# Designing a minibinder for a molybdopterin synthase sulfur carrier subunit

The target is the molybdopterin synthase sulfur carrier subunit from a Thermoproteota archaeon.

Target sequence: MPLVKVKLYMSFREIAGSEEISLYLPDGATVADMLEEISKELPELGRRIEKEDYILMKGGRWPKPHEKLSEGDEFALFPPVGGGSPEVL

Starting binder: SRRAEIRESKRELRAFLAANEKSPDFQERAQAFIDENIEAIADLMRLMALHGLPSFRDVARLGGDDADQERRERDFLAMAERGAAELERLL

The predicted pose of the binder on its target:
Amino acid sequence: MPLVKVKLYMSFREIAGSEEISLYLPDGATVADMLEEISKELPELGRRIEKEDYILMKGGRWPKPHEKLSEGDEFALFPPVGGGSPEVL
Amino acid sequence: SRRAEIRESKRELRAFLAANEKSPDFQERAQAFIDENIEAIADLMRLMALHGLPSFRDVARLGGDDADQERRERDFLAMAERGAAELERLL
Repeated sequence: MPLVKVKLYMSFREIAGSEEISLYLPDGATVADMLEEISKELPELGRRIEKEDYILMKGGRWPKPHEKLSEGDEFALFPPVGGGSPEVL
Repeated sequence: SRRAEIRESKRELRAFLAANEKSPDFQERAQAFIDENIEAIADLMRLMALHGLPSFRDVARLGGDDADQERRERDFLAMAERGAAELERLL
């Protein structure tokens, strides 16, 4: 079960009450599965994810949804910011 | 100060883009630069949003093929540099 870390920024820190979250996921789980697990654990953040109202990065790149997770993977998750309502900040 | 931090971010973004514009390794170097500077970039993006500057949503969507990644990194960093320059002018 890979352990992955997701660093949170801006309003997503407020939603989670933390600067990061850690997730254990089954072997073979993907980035899409990770996002689904985040949505289950944090429903308010899940609503942002469902609306595609986020940026997800891994090591300075935008990962693919079907990319498999590895032990120790770290991601950054934050709102796509700009031109928006207070909720996107 | 906020103005000094914005000026530094602008200088670093311009220096990176100028040095690497035609690099065959641009994608790898851009990814490392973004990763190393993610906190400062996120702070810059927050300030840009507070001043009504353009959204990064279209550049930063999940997915895309490998050829698309380099274009997205170029566009992302270019938007950040232009945003830093505009913030420096406003603040």

Every structure and every shift in binding described here is computed, not measured.

## Variant 1: F56A + E73K

Binder loop residue F56 makes backbone hydrogen bonds with target P80 and V81, and E73 in helix 3 rests on target W62. What is the likely effect of F56A + E73K?

Prediction: a large loss in binding. No reliable complex emerges. Alanine retains the backbone groups, so the missing ring may have shaped the loop, though the charge reversal could also be responsible.

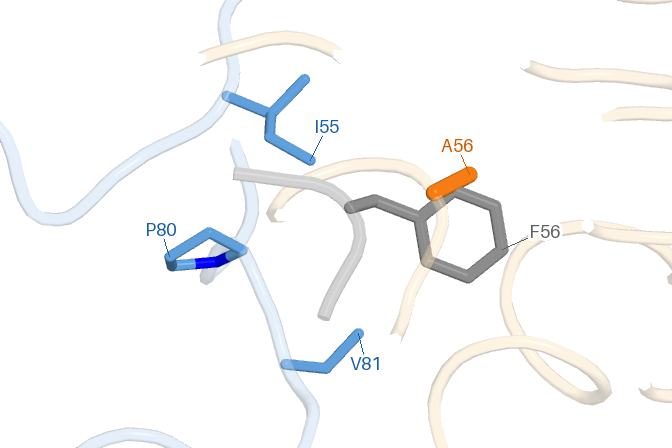
F56A overlaid on the earlier pose near target I55, P80 and V81, with the old side chain gray, the new orange and target residues blue. Each close-up shows one of several predicted models, with close polar atoms joined by dashes; only those that persist from model to model count as bonds in the text.

## Variant 2: I38L

Binder I38, in helix 2, lies against target Y9 and F78. Would I38L improve on the starting design?

Prediction: yes, an improvement, and I38L is carried forward. Leucine touches the same rings, while in the binder loop V59 takes over a backbone hydrogen bond to target W62 from A60. Leucine probably fits this aromatic patch better, and it also favors helices.

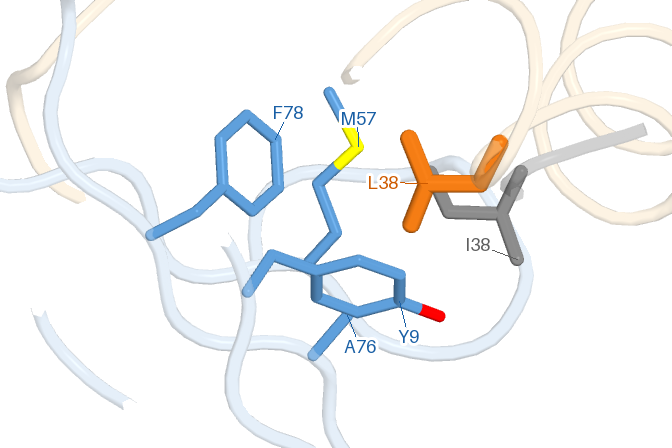
I38L beside target Y9, M57, A76 and F78.

## Variant 3: I34E + S55A

Binder I34 in helix 2 covers target M57 and G60, and loop residue S55 meets target G82. Is I34E + S55A good or bad for binding?

Prediction: very bad. The binder has no dependable placement. Burying a charge against methionine is a plausible cause, but serine's lost hydroxyl may matter too.

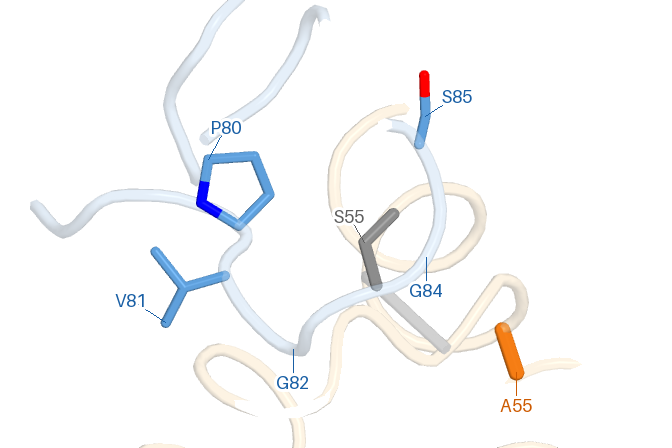
S55A overlaid on the earlier pose near target P80, V81 and G82.

## Variant 4: A49S + E73Q

Binder A49 in helix 2 touches target V81, while E73 now only grazes target G60, R61 and W62. How does A49S + E73Q affect binding strength?

Prediction: it increases, and both changes are kept. S49 stays on target V81, Q73 remains peripheral, and binder Q69 gains contact with target R61. These small shifts do not reveal which change helps.

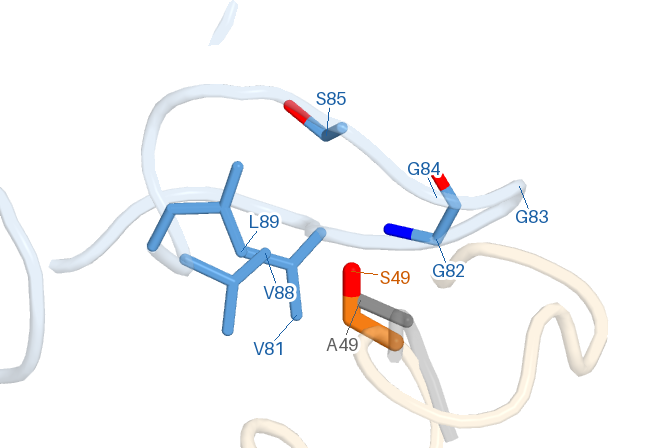
A49S near target V81, G82 and L89.

## Variant 5: A60Q

Binder loop residue A60 sits against target P80. Is A60Q likely to gain or lose affinity?

Prediction: likely to lose affinity. Glutamine hydrogen-bonds to the backbone of target E52 but leaves P80. An exposed bond, competing with water, may be worth less than alanine's compact nonpolar contact.

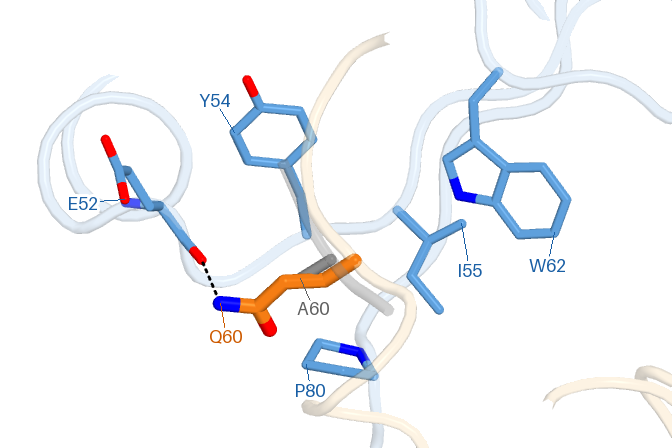
A60Q near target E52, I55 and P80.

## Variant 6: E39K + F56L

Binder E39 in helix 2 touches target Y9 and forms a salt bridge with target R13. Binder F56 leans on target P80 and bonds to the backbone there. Does E39K + F56L impair binding?

Prediction: yes, severely, leaving no trustworthy pose. Lysine would face a like charge in target R13, and leucine lacks phenylalanine's flat ring. Either could be costly.

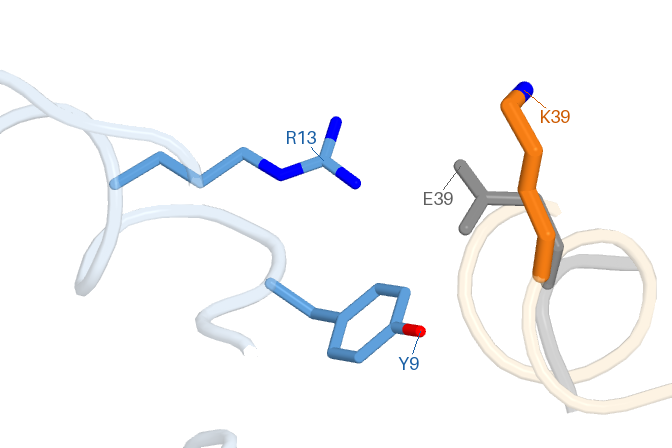
E39K with target Y9 and R13.

## Variant 7: S55I + Q69F

Binder S55 adjoins target G82. Binder Q69 in helix 3 contacts target R61 and W62, hydrogen-bonding to the latter's backbone. What is S55I + Q69F likely to do?

Prediction: weaken binding greatly. The bound arrangement becomes uncertain. Phenylalanine cannot reproduce glutamine's side-chain hydrogen bond, and branched isoleucine may crowd the target's glycine-rich tail.

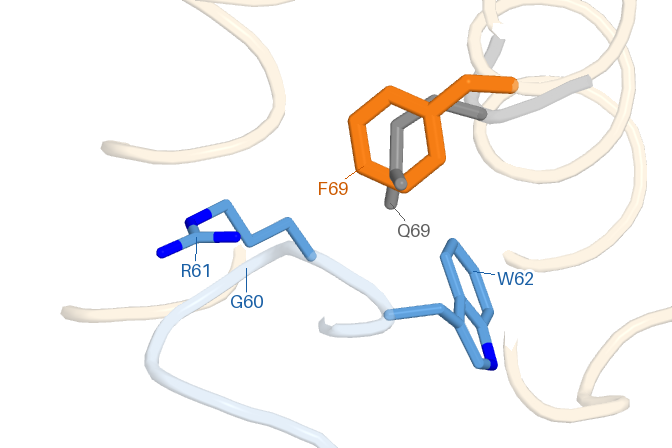
Q69F near target G60, R61 and W62.

## Variant 8: E28P + Q31A

In binder helix 2, E28 has no lasting target contact and Q31 lies on target G60 and R61. Would E28P + Q31A improve on the best design so far?

Prediction: yes, and both changes are adopted. A31 keeps both contacts and P28 brushes target R61. Binder Q73 gains a hydrogen bond to the target G60 backbone, and binder L62 reaches target V31. Alanine may allow a closer approach, or proline may steady the start of the helix.

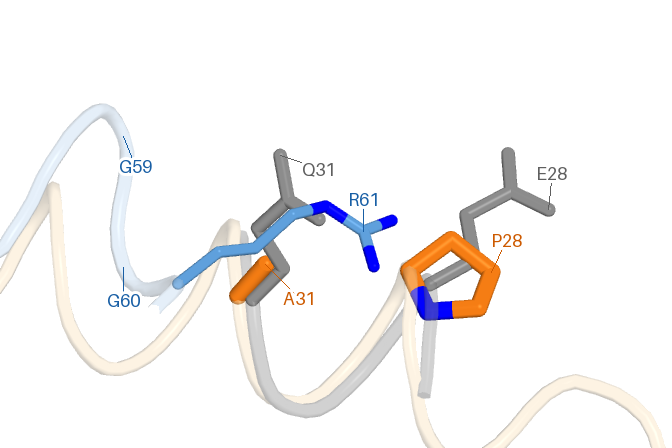
Q31A and E28P beside target G59, G60 and R61.

## Variant 9: M45L + S49N

In binder helix 2, M45 contacts target M10 and F78, and S49 contacts target V81. Is M45L + S49N good or bad for binding?

Prediction: bad. L45 trades target F78 for V81, and N49 makes only glancing contacts. Binder F56 leaves target P80, and binder R57 loses its salt bridge to target D53. Methionine's reach or serine's small size may be needed to keep the loop seated.

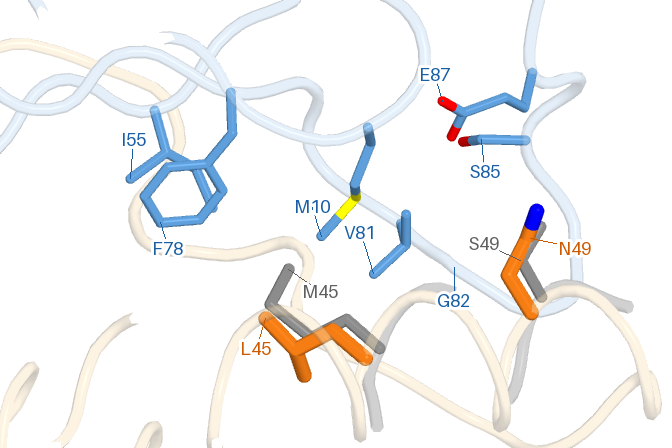
M45L and S49N near target M10, F78 and V81.

## Variant 10: S55P + L62S

In the binder loop, S55 meets target G82, and L62 nestles among target V31, L35, L56 and P65. What does S55P + L62S do to binding strength?

Prediction: it decreases. Both new residues merely skim the target, and binder R57 and R61 lose links to target D53 and Y54, respectively. Serine probably leaves leucine's hydrophobic pocket unfilled, although proline could also distort the loop.

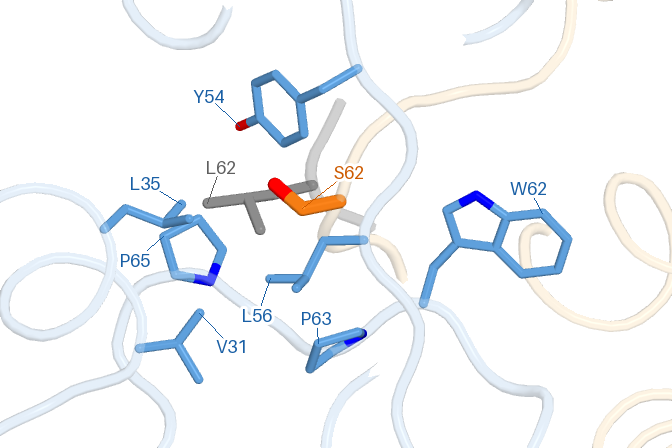
L62S near target V31, L35, L56 and P65.

## Variant 11: E39F + A60Y

Binder E39 touches target Y9 and pairs with target R13, while binder A60 rests on target P80. Would E39F + A60Y gain or lose affinity?

Prediction: it would probably lose affinity. F39 keeps target Y9 but forfeits the salt bridge. Y60 shifts to target W62, and binder F56 comes off target P80. The lost charge and the added loop bulk are both plausible causes.

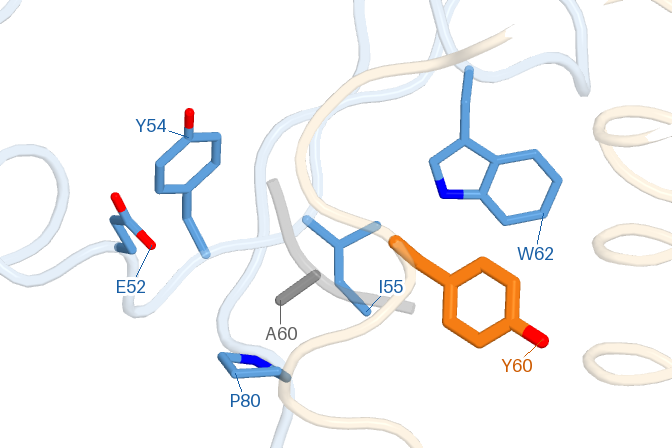
A60Y near target I55, W62 and P80.

## Variant 12: Q27R

Binder Q27 in helix 2 lightly brushes target R61. Does Q27R impair binding?

Prediction: no, binding is about the same, and the change is not kept. Arginine finds no stable partner and a few contacts shift elsewhere. This position probably lies too far out to matter much.

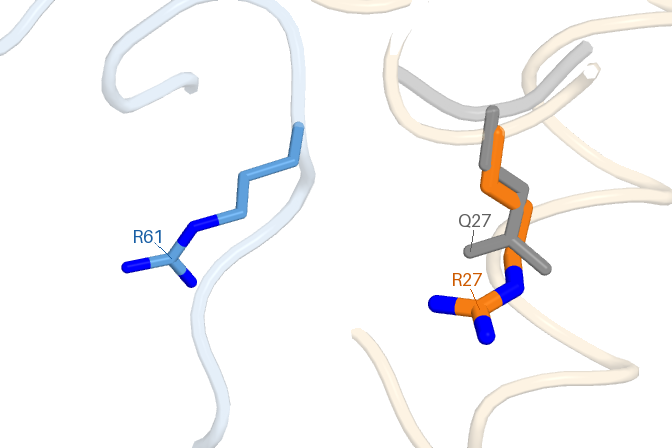
Q27R near target R61.

## Variant 13: L38I + R57W

Binder L38 lies on target Y9 and F78. Binder loop residue R57 touches target P80 and forms salt bridges with target D53 and E87. What is the likely effect of L38I + R57W?

Prediction: a loss in binding. I38 keeps both aromatic partners, but W57 makes only faint contacts and neither salt bridge. Variant 2 already favored leucine over isoleucine, so tryptophan's share of the loss is unclear.

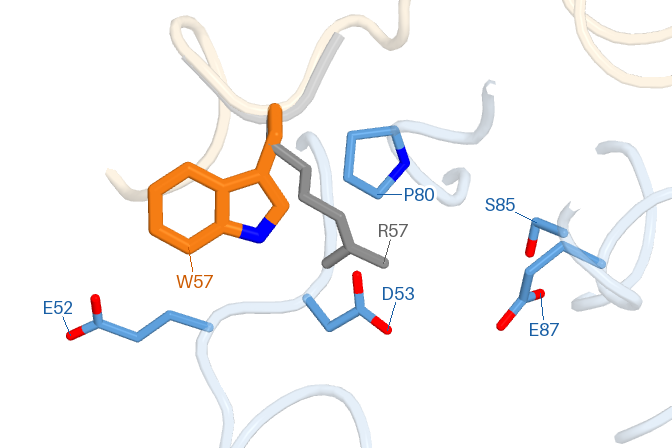
R57W near target D53, P80 and E87.

## Variant 14: A42Y + R57F

Binder A42 in helix 2 abuts target Y9, and binder R57 bridges target D53 and E87. Would A42Y + R57F improve on the best design so far?

Prediction: no, a major setback. Y42 spreads across target Y9, M10, F78 and V81, while binder L38 and M45 lose contacts there. F57 touches target I55 and V81, without salt bridges. Tyrosine seems to displace its neighbors, and the missing charge may compound that.

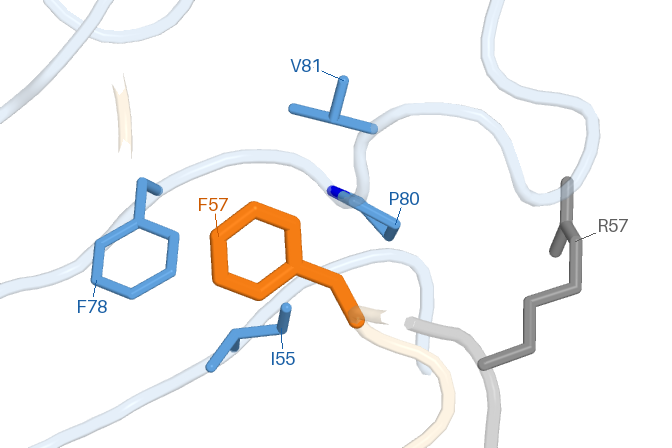
R57F near target I55, P80 and V81, with the old binder overlaid on the new pose.

## Variant 15: A31L + L38Y

Binder A31 sits on target G60 and R61, and binder L38 on target Y9 and F78. Is A31L + L38Y good or bad for binding?

Prediction: very bad. No convincing complex forms. Both changes enlarge side chains on the same face of helix 2, which may hold it away from the target.

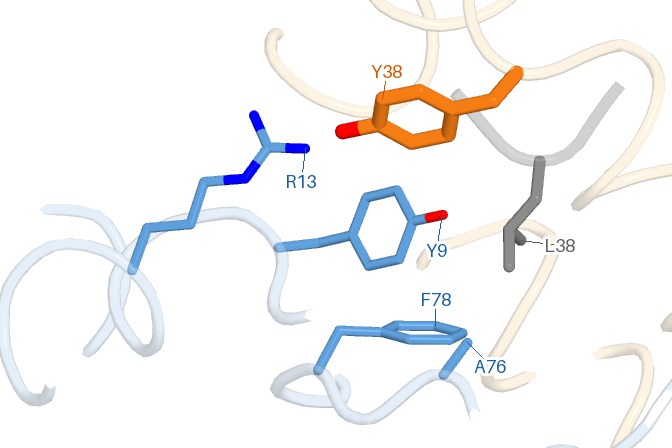
L38Y overlaid on the earlier pose near target Y9, A76 and F78.

## Variant 16: V59I + Q73F

Binder loop residue V59 touches target W62 and bonds to it through the backbone. Binder Q73 hydrogen-bonds to the target G60 backbone. How does V59I + Q73F affect binding strength?

Prediction: it falls sharply. I59 hardly reaches target W62, while F73 lies across target G60, R61 and W62. Both hydrogen bonds disappear, and the new nonpolar contact apparently cannot compensate.

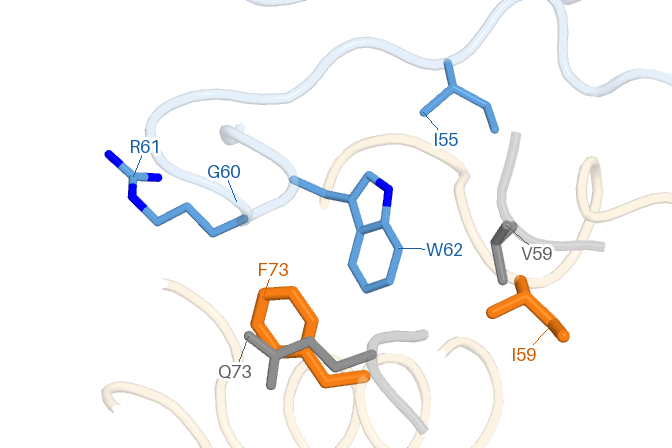
Q73F and V59I around target G60, R61 and W62.

## Variant 17: L38F

Binder L38 fits against target Y9 and F78. Is L38F likely to gain or lose affinity?

Prediction: likely to lose affinity. Phenylalanine keeps both partners and adds target A76, but binder R61 loses contacts with target E52 and Y54, and binder L62 leaves target V31. The larger ring may shift the binder enough to loosen its loop.

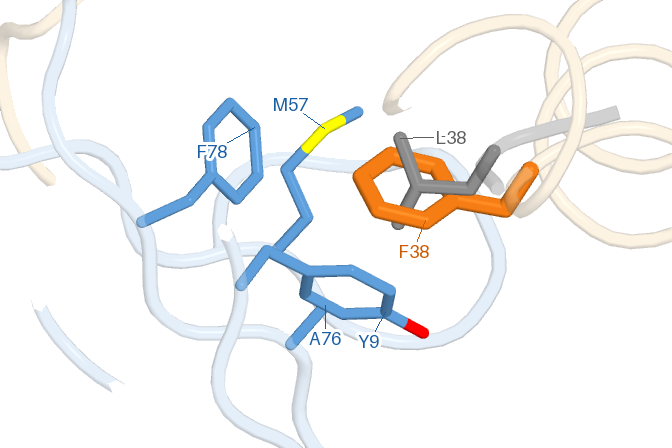
L38F beside target Y9, A76 and F78.

## Variant 18: I34Q + V59A

Binder I34 covers target M57 and G60, and binder V59 holds target W62. Does I34Q + V59A impair binding?

Prediction: yes, severely. Q34 hydrogen-bonds to the target G60 backbone but abandons M57. A59 keeps target W62, yet binder F56 and R57 both leave target P80. As in variant 3, a polar residue at 34 may be costly, though neither variant tests it alone.

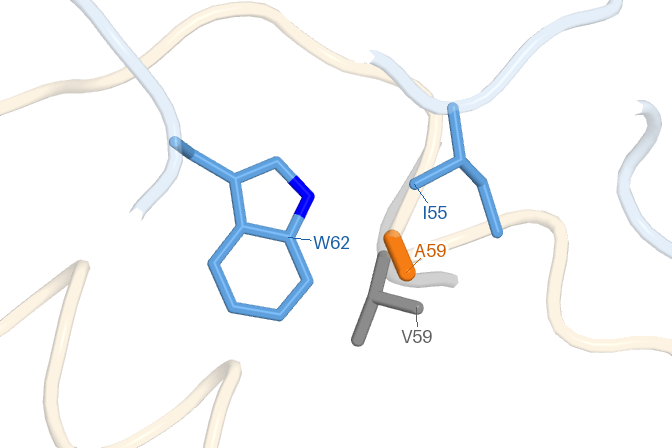
V59A near target I55 and W62.

## Variant 19: A31Y + P54Y

Binder A31 rests on target G60 and R61, and binder loop residue P54 just grazes target V81, G82 and G83. What is the likely effect of A31Y + P54Y?

Prediction: a large loss in binding. Y31 adds target G59, and Y54 remains peripheral, so the contacts do not explain the drop. Crowding at 31 or a floppier loop without proline might.

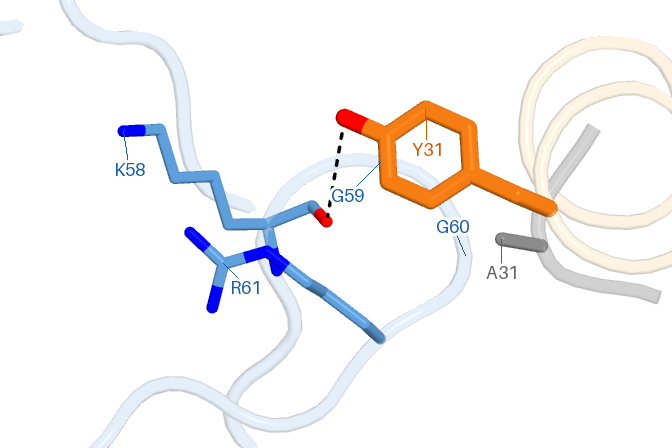
A31Y near target G59, G60 and R61.

## What this target wants

The best design overall is variant 8, carrying E28P + Q31A + I38L + A49S + E73Q. It has a confidently modelled interface and is predicted to bind far better than the start.

Final binder: SRRAEIRESKRELRAFLAANEKSPDFQPRAAAFIDENLEAIADLMRLMSLHGLPSFRDVARLGGDDADQERRQRDFLAMAERGAAELERLL

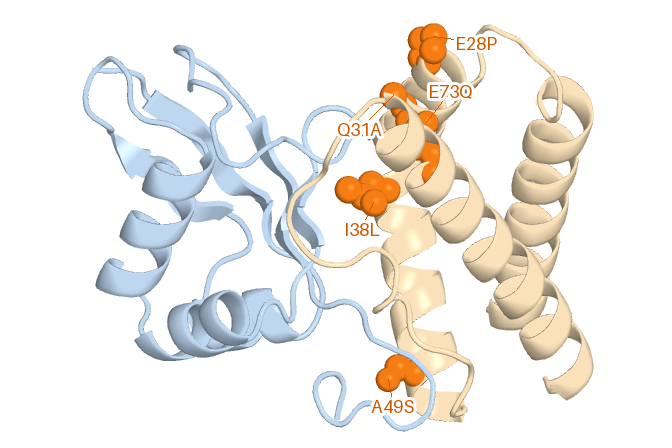
The whole final complex, with the target pale blue, the binder pale orange and side chains that differ from the start as orange spheres.

The predictions favor a closely fitting, mostly nonpolar face on binder helix 2. The clearest preference is leucine at 38, over isoleucine or phenylalanine, against target Y9 and F78. Evidence from paired changes also suggests I34 on target M57, M45 on target M10 and F78, small residues at 31, 42 and 49, and E39 opposite target R13.

In the binder loop, alanine is favored over glutamine at 60. Less directly, the predictions support F56 on target P80, positively charged R57 between target D53 and E87, V59 on target W62, and L62 in the hydrophobic pocket beside target V31. In helix 3, they support glutamines at 69 and 73 that bond to the target backbone.

They argue against polar residues at the hydrophobic anchors, broken salt bridges and added bulk. Every variant introducing an aromatic ring is predicted to bind more weakly, even when that ring touches more of the target.